Q: The target is a Mut7-C RNAse domain-containing protein: MRERFVADSMLGTLAKWLRILGYDVLYFRQIRDEDLILTARKEGRILLTRDKELARKFENSLYIPYLSTKDQLRFVVKRFGLNADGFLSRCAIDNSPLERVPKEEVVGKVPEGVLERVDEFWRCPVCGRIYWRGTHVREMENWLRELGLI

The starting minibinder is: MKLTREHYEILYRGARGLDAERSIERAARAAEENPPDSPEAARVVRQIMQRYFDFKFLGMEELKEEIAELFRELIELLEEADQ

In silico complex, binder last:
Amino acid sequence: MRERFVADSMLGTLAKWLRILGYDVLYFRQIRDEDLILTARKEGRILLTRDKELARKFENSLYIPYLSTKDQLRFVVKRFGLNADGFLSRCAIDNSPLERVPKEEVVGKVPEGVLERVDEFWRCPVCGRIYWRGTHVREMENWLRELGLI
Amino acid sequence: MKLTREHYEILYRGARGLDAERSIERAARAAEENPPDSPEAARVVRQIMQRYFDFKFLGMEELKEEIAELFRELIELLEEADQ
């Protein structure tokens, strides 16, 4: 069973990276502290926050003292023993599990030439965003490799 | 090493030029590694970094101009801090 999180408004990029690793992370651009805690408690989520006072108010939380997203991700990965087994299984934008889709379903929805080079596609069922192993995924892998996660 | 207003201006001009992706990447990396001290400027850096993620890793090329404008906002905030 993988850990589930909710991230405060200052951790949006961290939330996206955790989603890329396959973790379920709620993120709200604007939310009252009390509602954030209620969400974390009701759903059994670990609250990730840059706010010391918020972390003090809720026991199932982690205060993150780092500004850099790489340091933040290293810290969270080490603290909870996270891994990259779920890489590219979840939409970075919507937090929804990605679904594998046939190539013919993405015709007209990806850049010219991609269909000639790529056979595997995934789609977010919420926003419709198409993912495939091209330049952008390779850059994700490079970024994660710098952290020693892959 | 902390980037100054002058460094961001050079990177902002590059972000609007032929090597926009590299310039945006360098600026975003520098801003994240050496964030500005003011809360207002730090907020703008966070906005830049979220859009940079979408631009770089999700292929949202349309965000290039928005990122460049956020760097312009950052420069203005740094100029105000120098007063």

A: All structures and effects described here come from computation, not experiment.

Q: What do the binder substitutions Arg29Lys and Leu58Arg do?

A: They are predicted to diminish binding greatly, leaving no reliable pose. Originally, binder Arg29 forms a salt bridge with target Glu146, and Leu58 rests against target Ile93, Arg129 and Tyr131. Arginine at 58 may be repelled by Arg129, though the two effects cannot be separated.

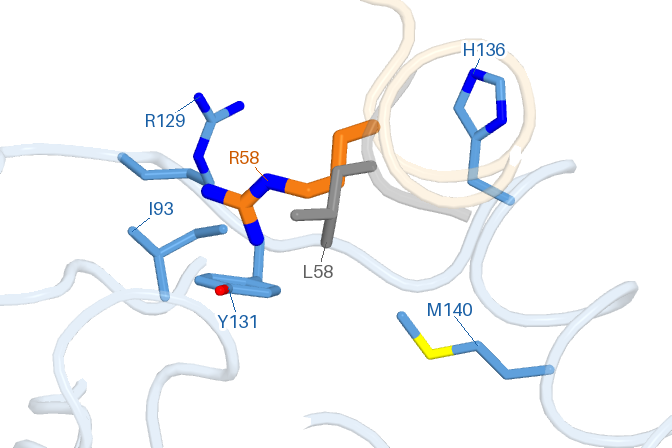
Leu58Arg is overlaid on the earlier pose, with the old side chain gray, the new one orange, and target residues including Ile93, Arg129 and Tyr131 blue. Here and below, any dashes link polar atoms that lie close in one sampled model; the text follows the consensus of the predictions, so the two can differ.

Q: What about Phe57Ser with Met60Val?

A: This candidate scores far below the start and cannot be placed with confidence. Phe57 contacts target Trp17, Glu139, Met140 and Trp143, while Met60 meets target Arg129. Small, polar serine probably leaves the ring's largely hydrophobic site unfilled.

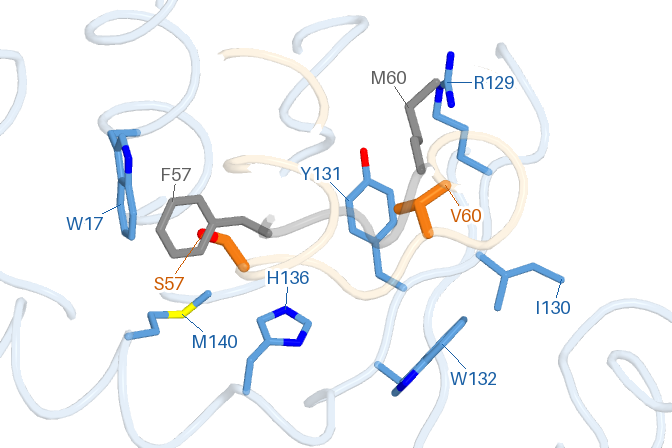
Phe57Ser and Met60Val appear with target Trp17, Arg129 and Met140.

Q: And Arg46Glu with Gln50Glu?

A: The pair is predicted to boost binding, so this candidate becomes the template for further substitutions. Glu46 keeps the contact with target Met10 and adds hydrogen bonds to the Gly12 and Thr13 backbone and the Thr13 side chain. Position 50 trades a hydrogen bond to target Tyr27 for salt bridges with target Lys16 and Arg29. Acids plausibly suit this helix start and its basic neighbors.

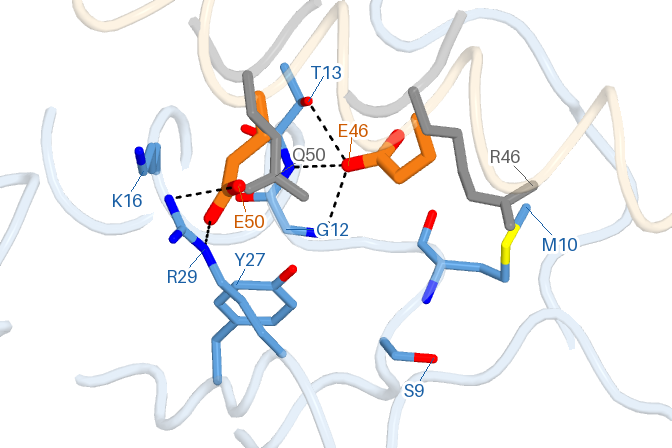
Arg46Glu and Gln50Glu are shown with target Gly12, Thr13, Lys16 and Arg29.

Q: How do Phe53Gln and Asp54Tyr fare?

A: The candidate is predicted to bind much worse, and its placement is uncertain. It gives up both the ring lying against target Lys16, Trp17, Ile20 and Ala92 and the acid paired with Lys16. Either loss could matter.

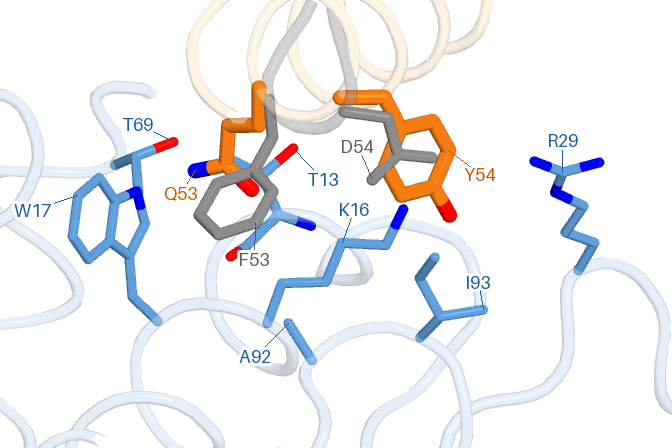
Phe53Gln and Asp54Tyr are overlaid on the earlier pose near target Lys16, Trp17 and Ala92.

Q: What happens with Glu50Gln and Phe53Glu?

A: They score far below the template, with no dependable pose. Glutamine cannot keep Glu50's salt bridges, and glutamate at 53 would probably bury a charge beside target Trp17.

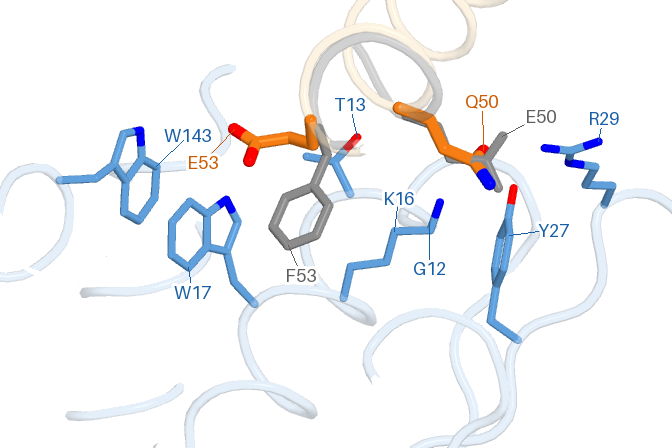
Glu50Gln and Phe53Glu are superimposed on the earlier pose beside target Lys16, Trp17 and Arg29.

Q: And Glu46Asp with Phe57Thr?

A: This candidate is predicted to bind far more weakly, and no clear arrangement emerges. The shorter acid may not reach target Gly12 and Thr13, while threonine likely cannot replace a ring against target Trp17 and Trp143.

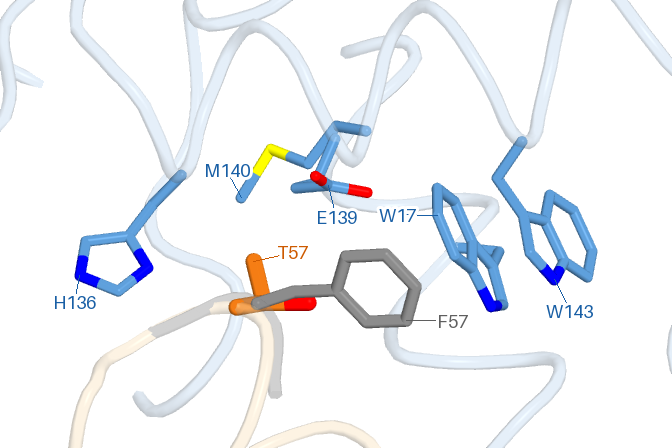
Phe57Thr is laid onto the earlier pose near target Trp17, Met140 and Trp143.

Q: What do Ala28Val and Pro35Ile do?

A: They are predicted to boost binding, and both join the template. Ile35 meets target Leu67 as proline does, perhaps offering more hydrophobic surface. Position 28 has no consistent contact in either form at this stage, and binder Glu32 loses its contact with target Ser68, so the cause is unclear.

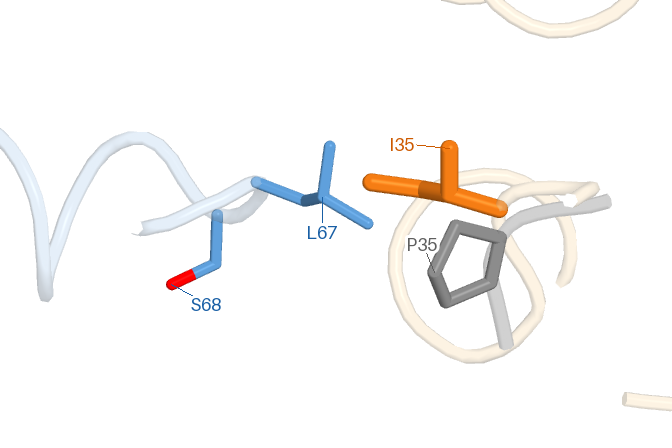
Pro35Ile appears beside target Leu67 and Ser68.

Q: How about Phe53Gln with Leu58Trp?

A: The candidate scores far below the template and has no trustworthy pose. The aromatic contacts of Phe53 are removed again, and tryptophan may be too bulky for leucine's place by target Ile93 and Tyr131.

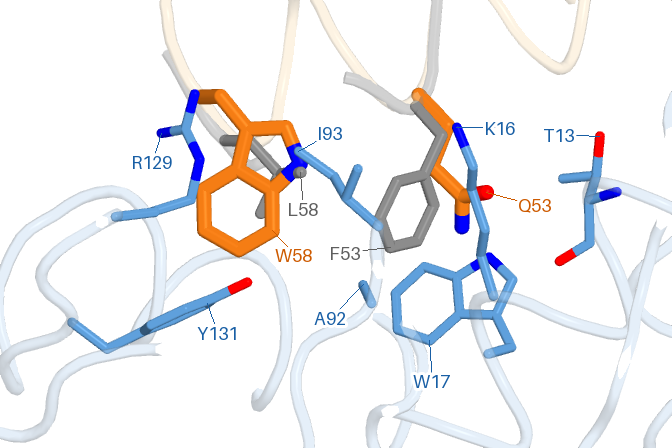
Phe53Gln and Leu58Trp are overlaid on the earlier pose with target Trp17, Ile93 and Tyr131.

Q: And Arg51Gln with Lys56Leu?

A: These are predicted to diminish binding sharply. Gln51 removes a positive charge near target Arg29 but makes no lasting contact. Position 56 shifts from target Glu139 to His136, and losing lysine's charge beside that acid may outweigh any relief from repulsion.

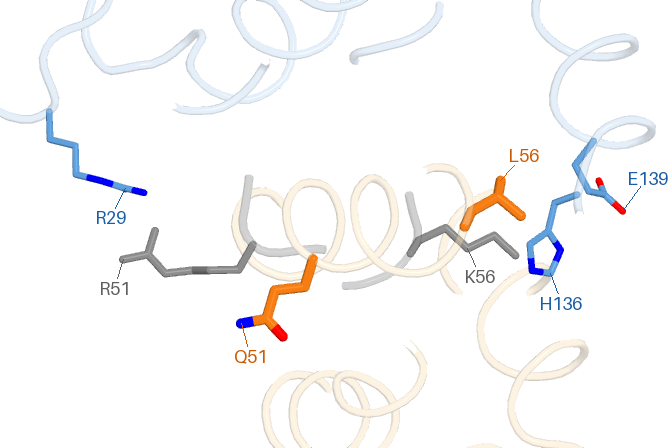
Arg51Gln and Lys56Leu are shown with target Arg29, His136 and Glu139.

Q: What follows from Lys56Phe and Gly59Arg?

A: The candidate is predicted to bind much worse. Phe56 still touches target Glu139 but cannot complement its charge. Arg59 lies against target His136, which glycine only grazes, though replacing a flexible glycine may strain the binder's loop.

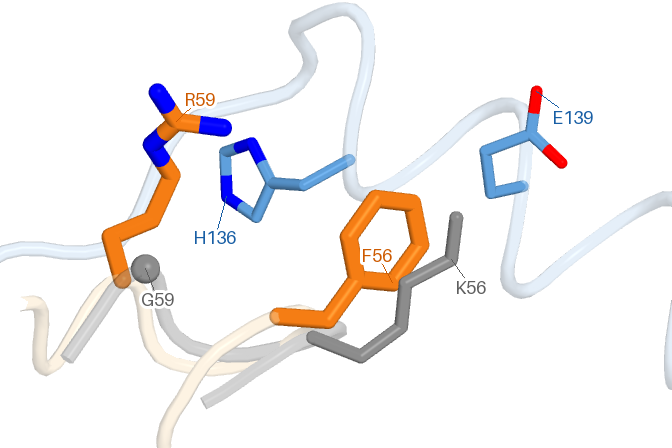
Lys56Phe and Gly59Arg appear with target His136 and Glu139.

Q: How do Ile35Met and Met60Arg compare?

A: They score below the template. Met35 preserves the contact with target Leu67. Whereas Met60 rests on target Arg129, Arg60 only brushes it and Ile93, possibly through charge repulsion. New backbone hydrogen bonds elsewhere do not appear to compensate.

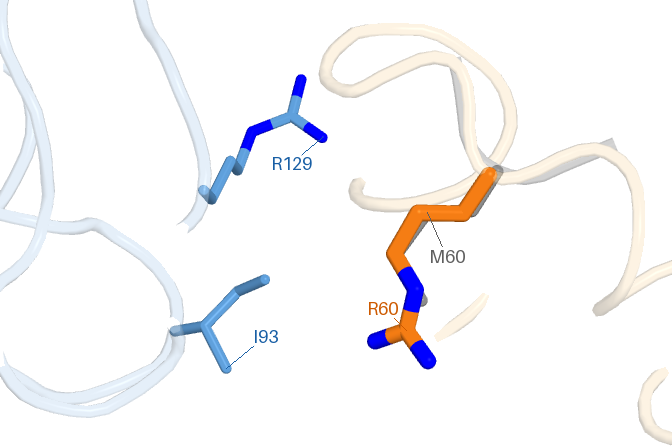
Met60Arg is shown beside target Ile93 and Arg129.

Q: What about Glu46Asn with Phe57Trp?

A: This candidate is predicted to bind more weakly. Asn46 loses the hydrogen bonds to target Gly12 and Thr13, a likely cost. Trp57 keeps phenylalanine's partners, although binder Phe53 loses touch with target Ile20.

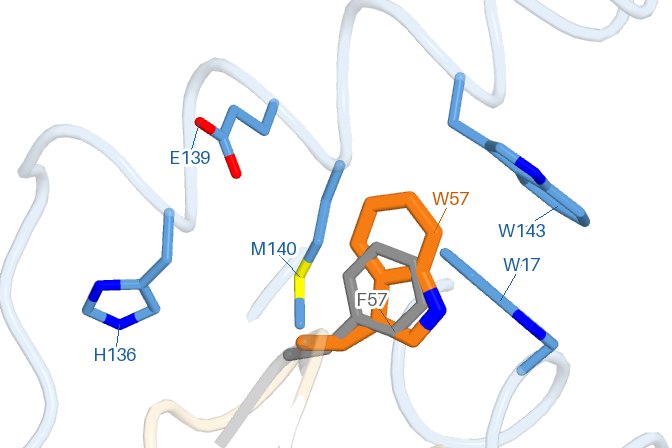
Phe57Trp appears among target Trp17, Glu139, Met140 and Trp143.

Q: And His7Asp with Arg26Lys?

A: The candidate is predicted to bind better, and both substitutions carry forward. These positions, in the binder's first and second helices, make no persistent target contact before or after, so contacts do not explain the gain.

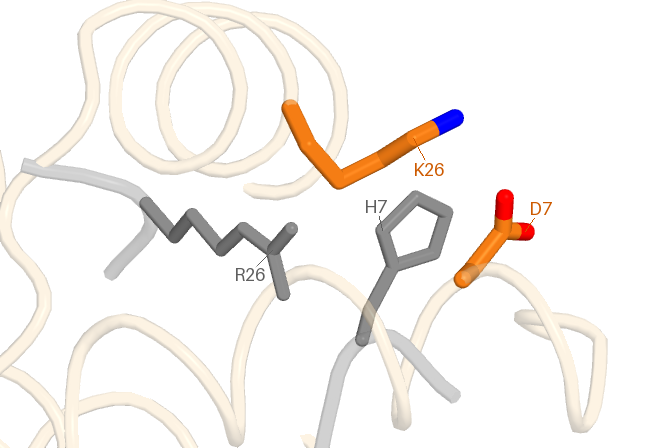
His7Asp and Arg26Lys are shown with no target residue close enough to draw.

Q: What do Arg51Gln and Leu58Trp do together?

A: They are predicted to diminish binding greatly. Gln51 again removes a like charge near target Arg29. Trp58 reaches target Arg129, Tyr131 and Met140 but loses leucine's contact with Ile93 and backbone hydrogen bond to Arg129, suggesting that the larger ring fits poorly. Neither substitution is tested alone.

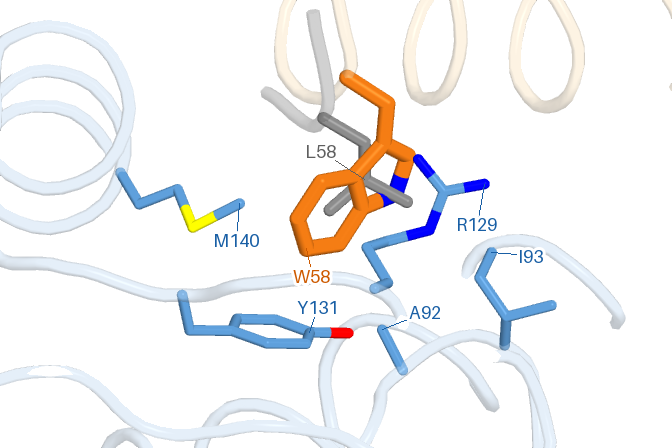
Leu58Trp is shown with target Ile93, Arg129, Tyr131 and Met140.

Q: How about Glu40Arg and Met49Glu?

A: This candidate is predicted to bind more tightly and becomes the template. Glu49 retains methionine's contact with target Thr13 and adds hydrogen bonds to the backbone and side chain of target Thr69. These plausibly help, although binder Ala42 loses its packing against target Leu67. Position 40 has no regular target partner either way, but could contribute indirectly.

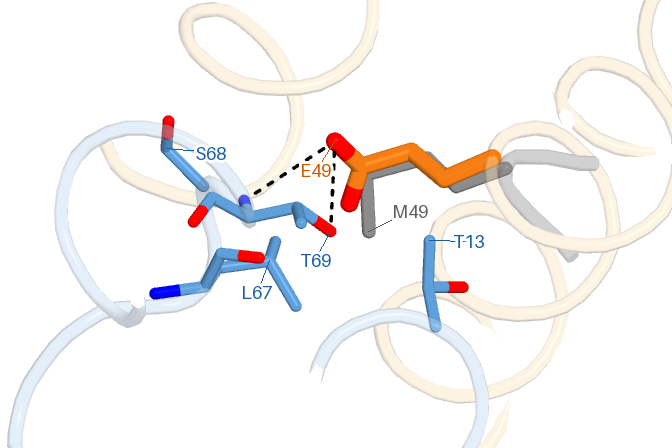
Met49Glu appears near target Thr13 and Thr69.

Q: And Glu21Asn with Phe53Arg?

A: They score far below the template, leaving the pose unresolved. Asparagine cannot keep Glu21's salt bridge to target Lys70, and Arg53 would put a positive charge beside target Lys16 in a site that seems to prefer a hydrophobic ring.

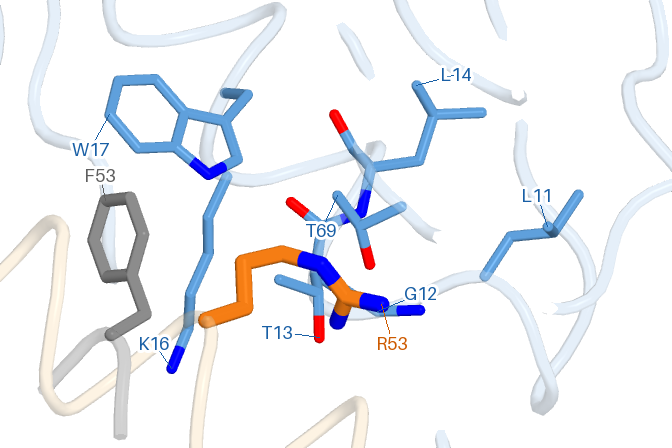
Phe53Arg is overlaid on the earlier pose near target Thr13, Lys16 and Trp17.

Q: What happens with Phe57Trp and Leu58Ile?

A: The candidate is predicted to bind worse. Ile58 keeps leucine's contacts, but Trp57 lacks the one with target Trp143, and binder Glu46 loses its hydrogen bonds to target Gly12 and Thr13. The altered shapes may nudge the binder's third helix out of position.

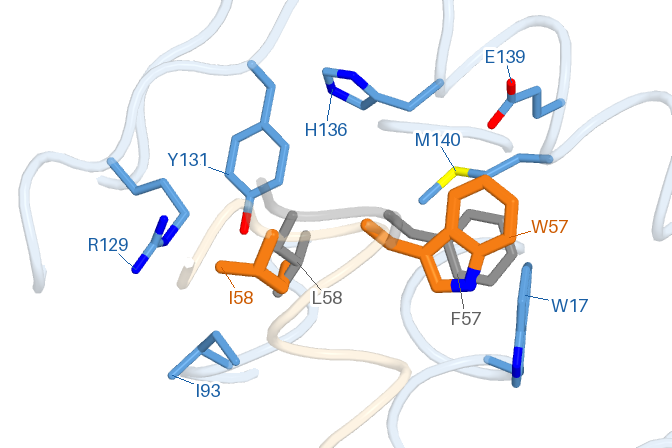
Phe57Trp and Leu58Ile appear with target Trp17, Ile93, Arg129 and Met140.

Q: And Ala42Lys with Glu49Gln?

A: This candidate is predicted to bind far more weakly. Where alanine only skims target Met10 and Leu67, Lys42 brings a like charge near target Arg50. Gln49 exchanges the hydrogen bonds to target Thr69 for one to the Leu67 backbone, and binder Val28 loses the contacts it now makes with target Leu67 and Ser68. Either substitution could be responsible.

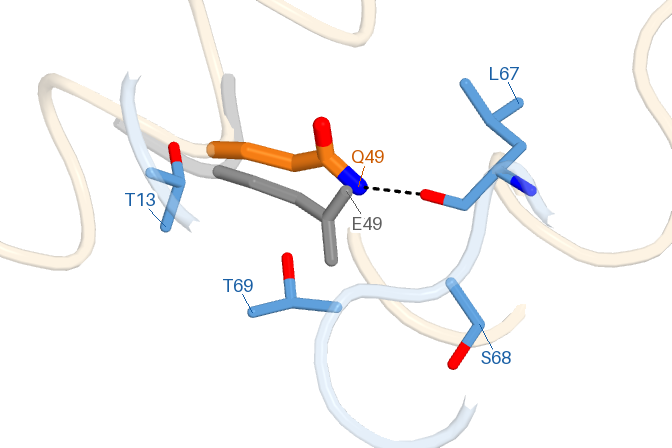
Glu49Gln is shown with target Thr13, Leu67, Ser68 and Thr69.

Q: Which design is best overall?

A: The template carrying His7Asp, Arg26Lys, Ala28Val, Pro35Ile, Glu40Arg, Arg46Glu, Met49Glu and Gln50Glu. It is predicted to bind far better than the start, with a confidently modelled interface.

Its sequence is: MKLTREDYEILYRGARGLDAERSIEKAVRAAEENIPDSPRAARVVEQIEERYFDFKFLGMEELKEEIAELFRELIELLEEADQ

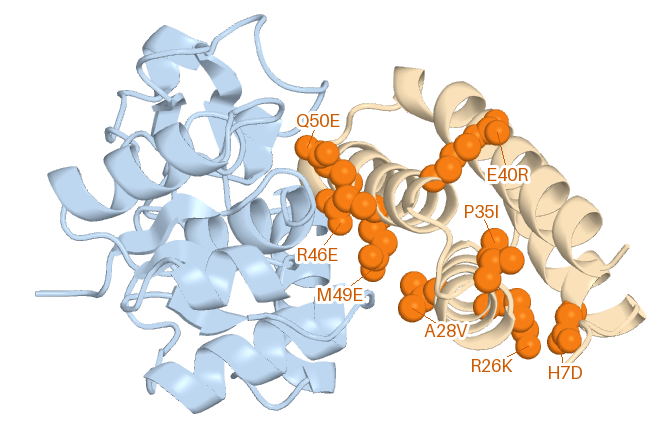
The final complex shows the target in pale blue and the binder in pale orange, with side chains that differ from the start as orange spheres.

Q: What does this target want from a binder?

A: The predictions favor a third helix that combines hydrophobic and acidic side chains. Phe53 and Phe57 cover the surface around target Trp17, and Leu58 meets target Ile93. Glu46 and Glu49 hydrogen-bond to target Thr13 and Thr69, respectively. Glu50 and Asp54 pair with target Lys16, with Glu50 also reaching target Arg29.

Around this core, they favor keeping Lys56 by target Glu139, Glu21 by target Lys70, and nonpolar side chains such as Val28 and Val45 by target Leu67.

Because substitutions come in pairs, individual preferences remain inferences. Still, the predictions argue against polar or charged replacements for Phe53, small polar residues at 57, tryptophan at 57 or 58, neutralizing the interface glutamates or Lys56, and adding positive charges near target Arg50 or Arg129.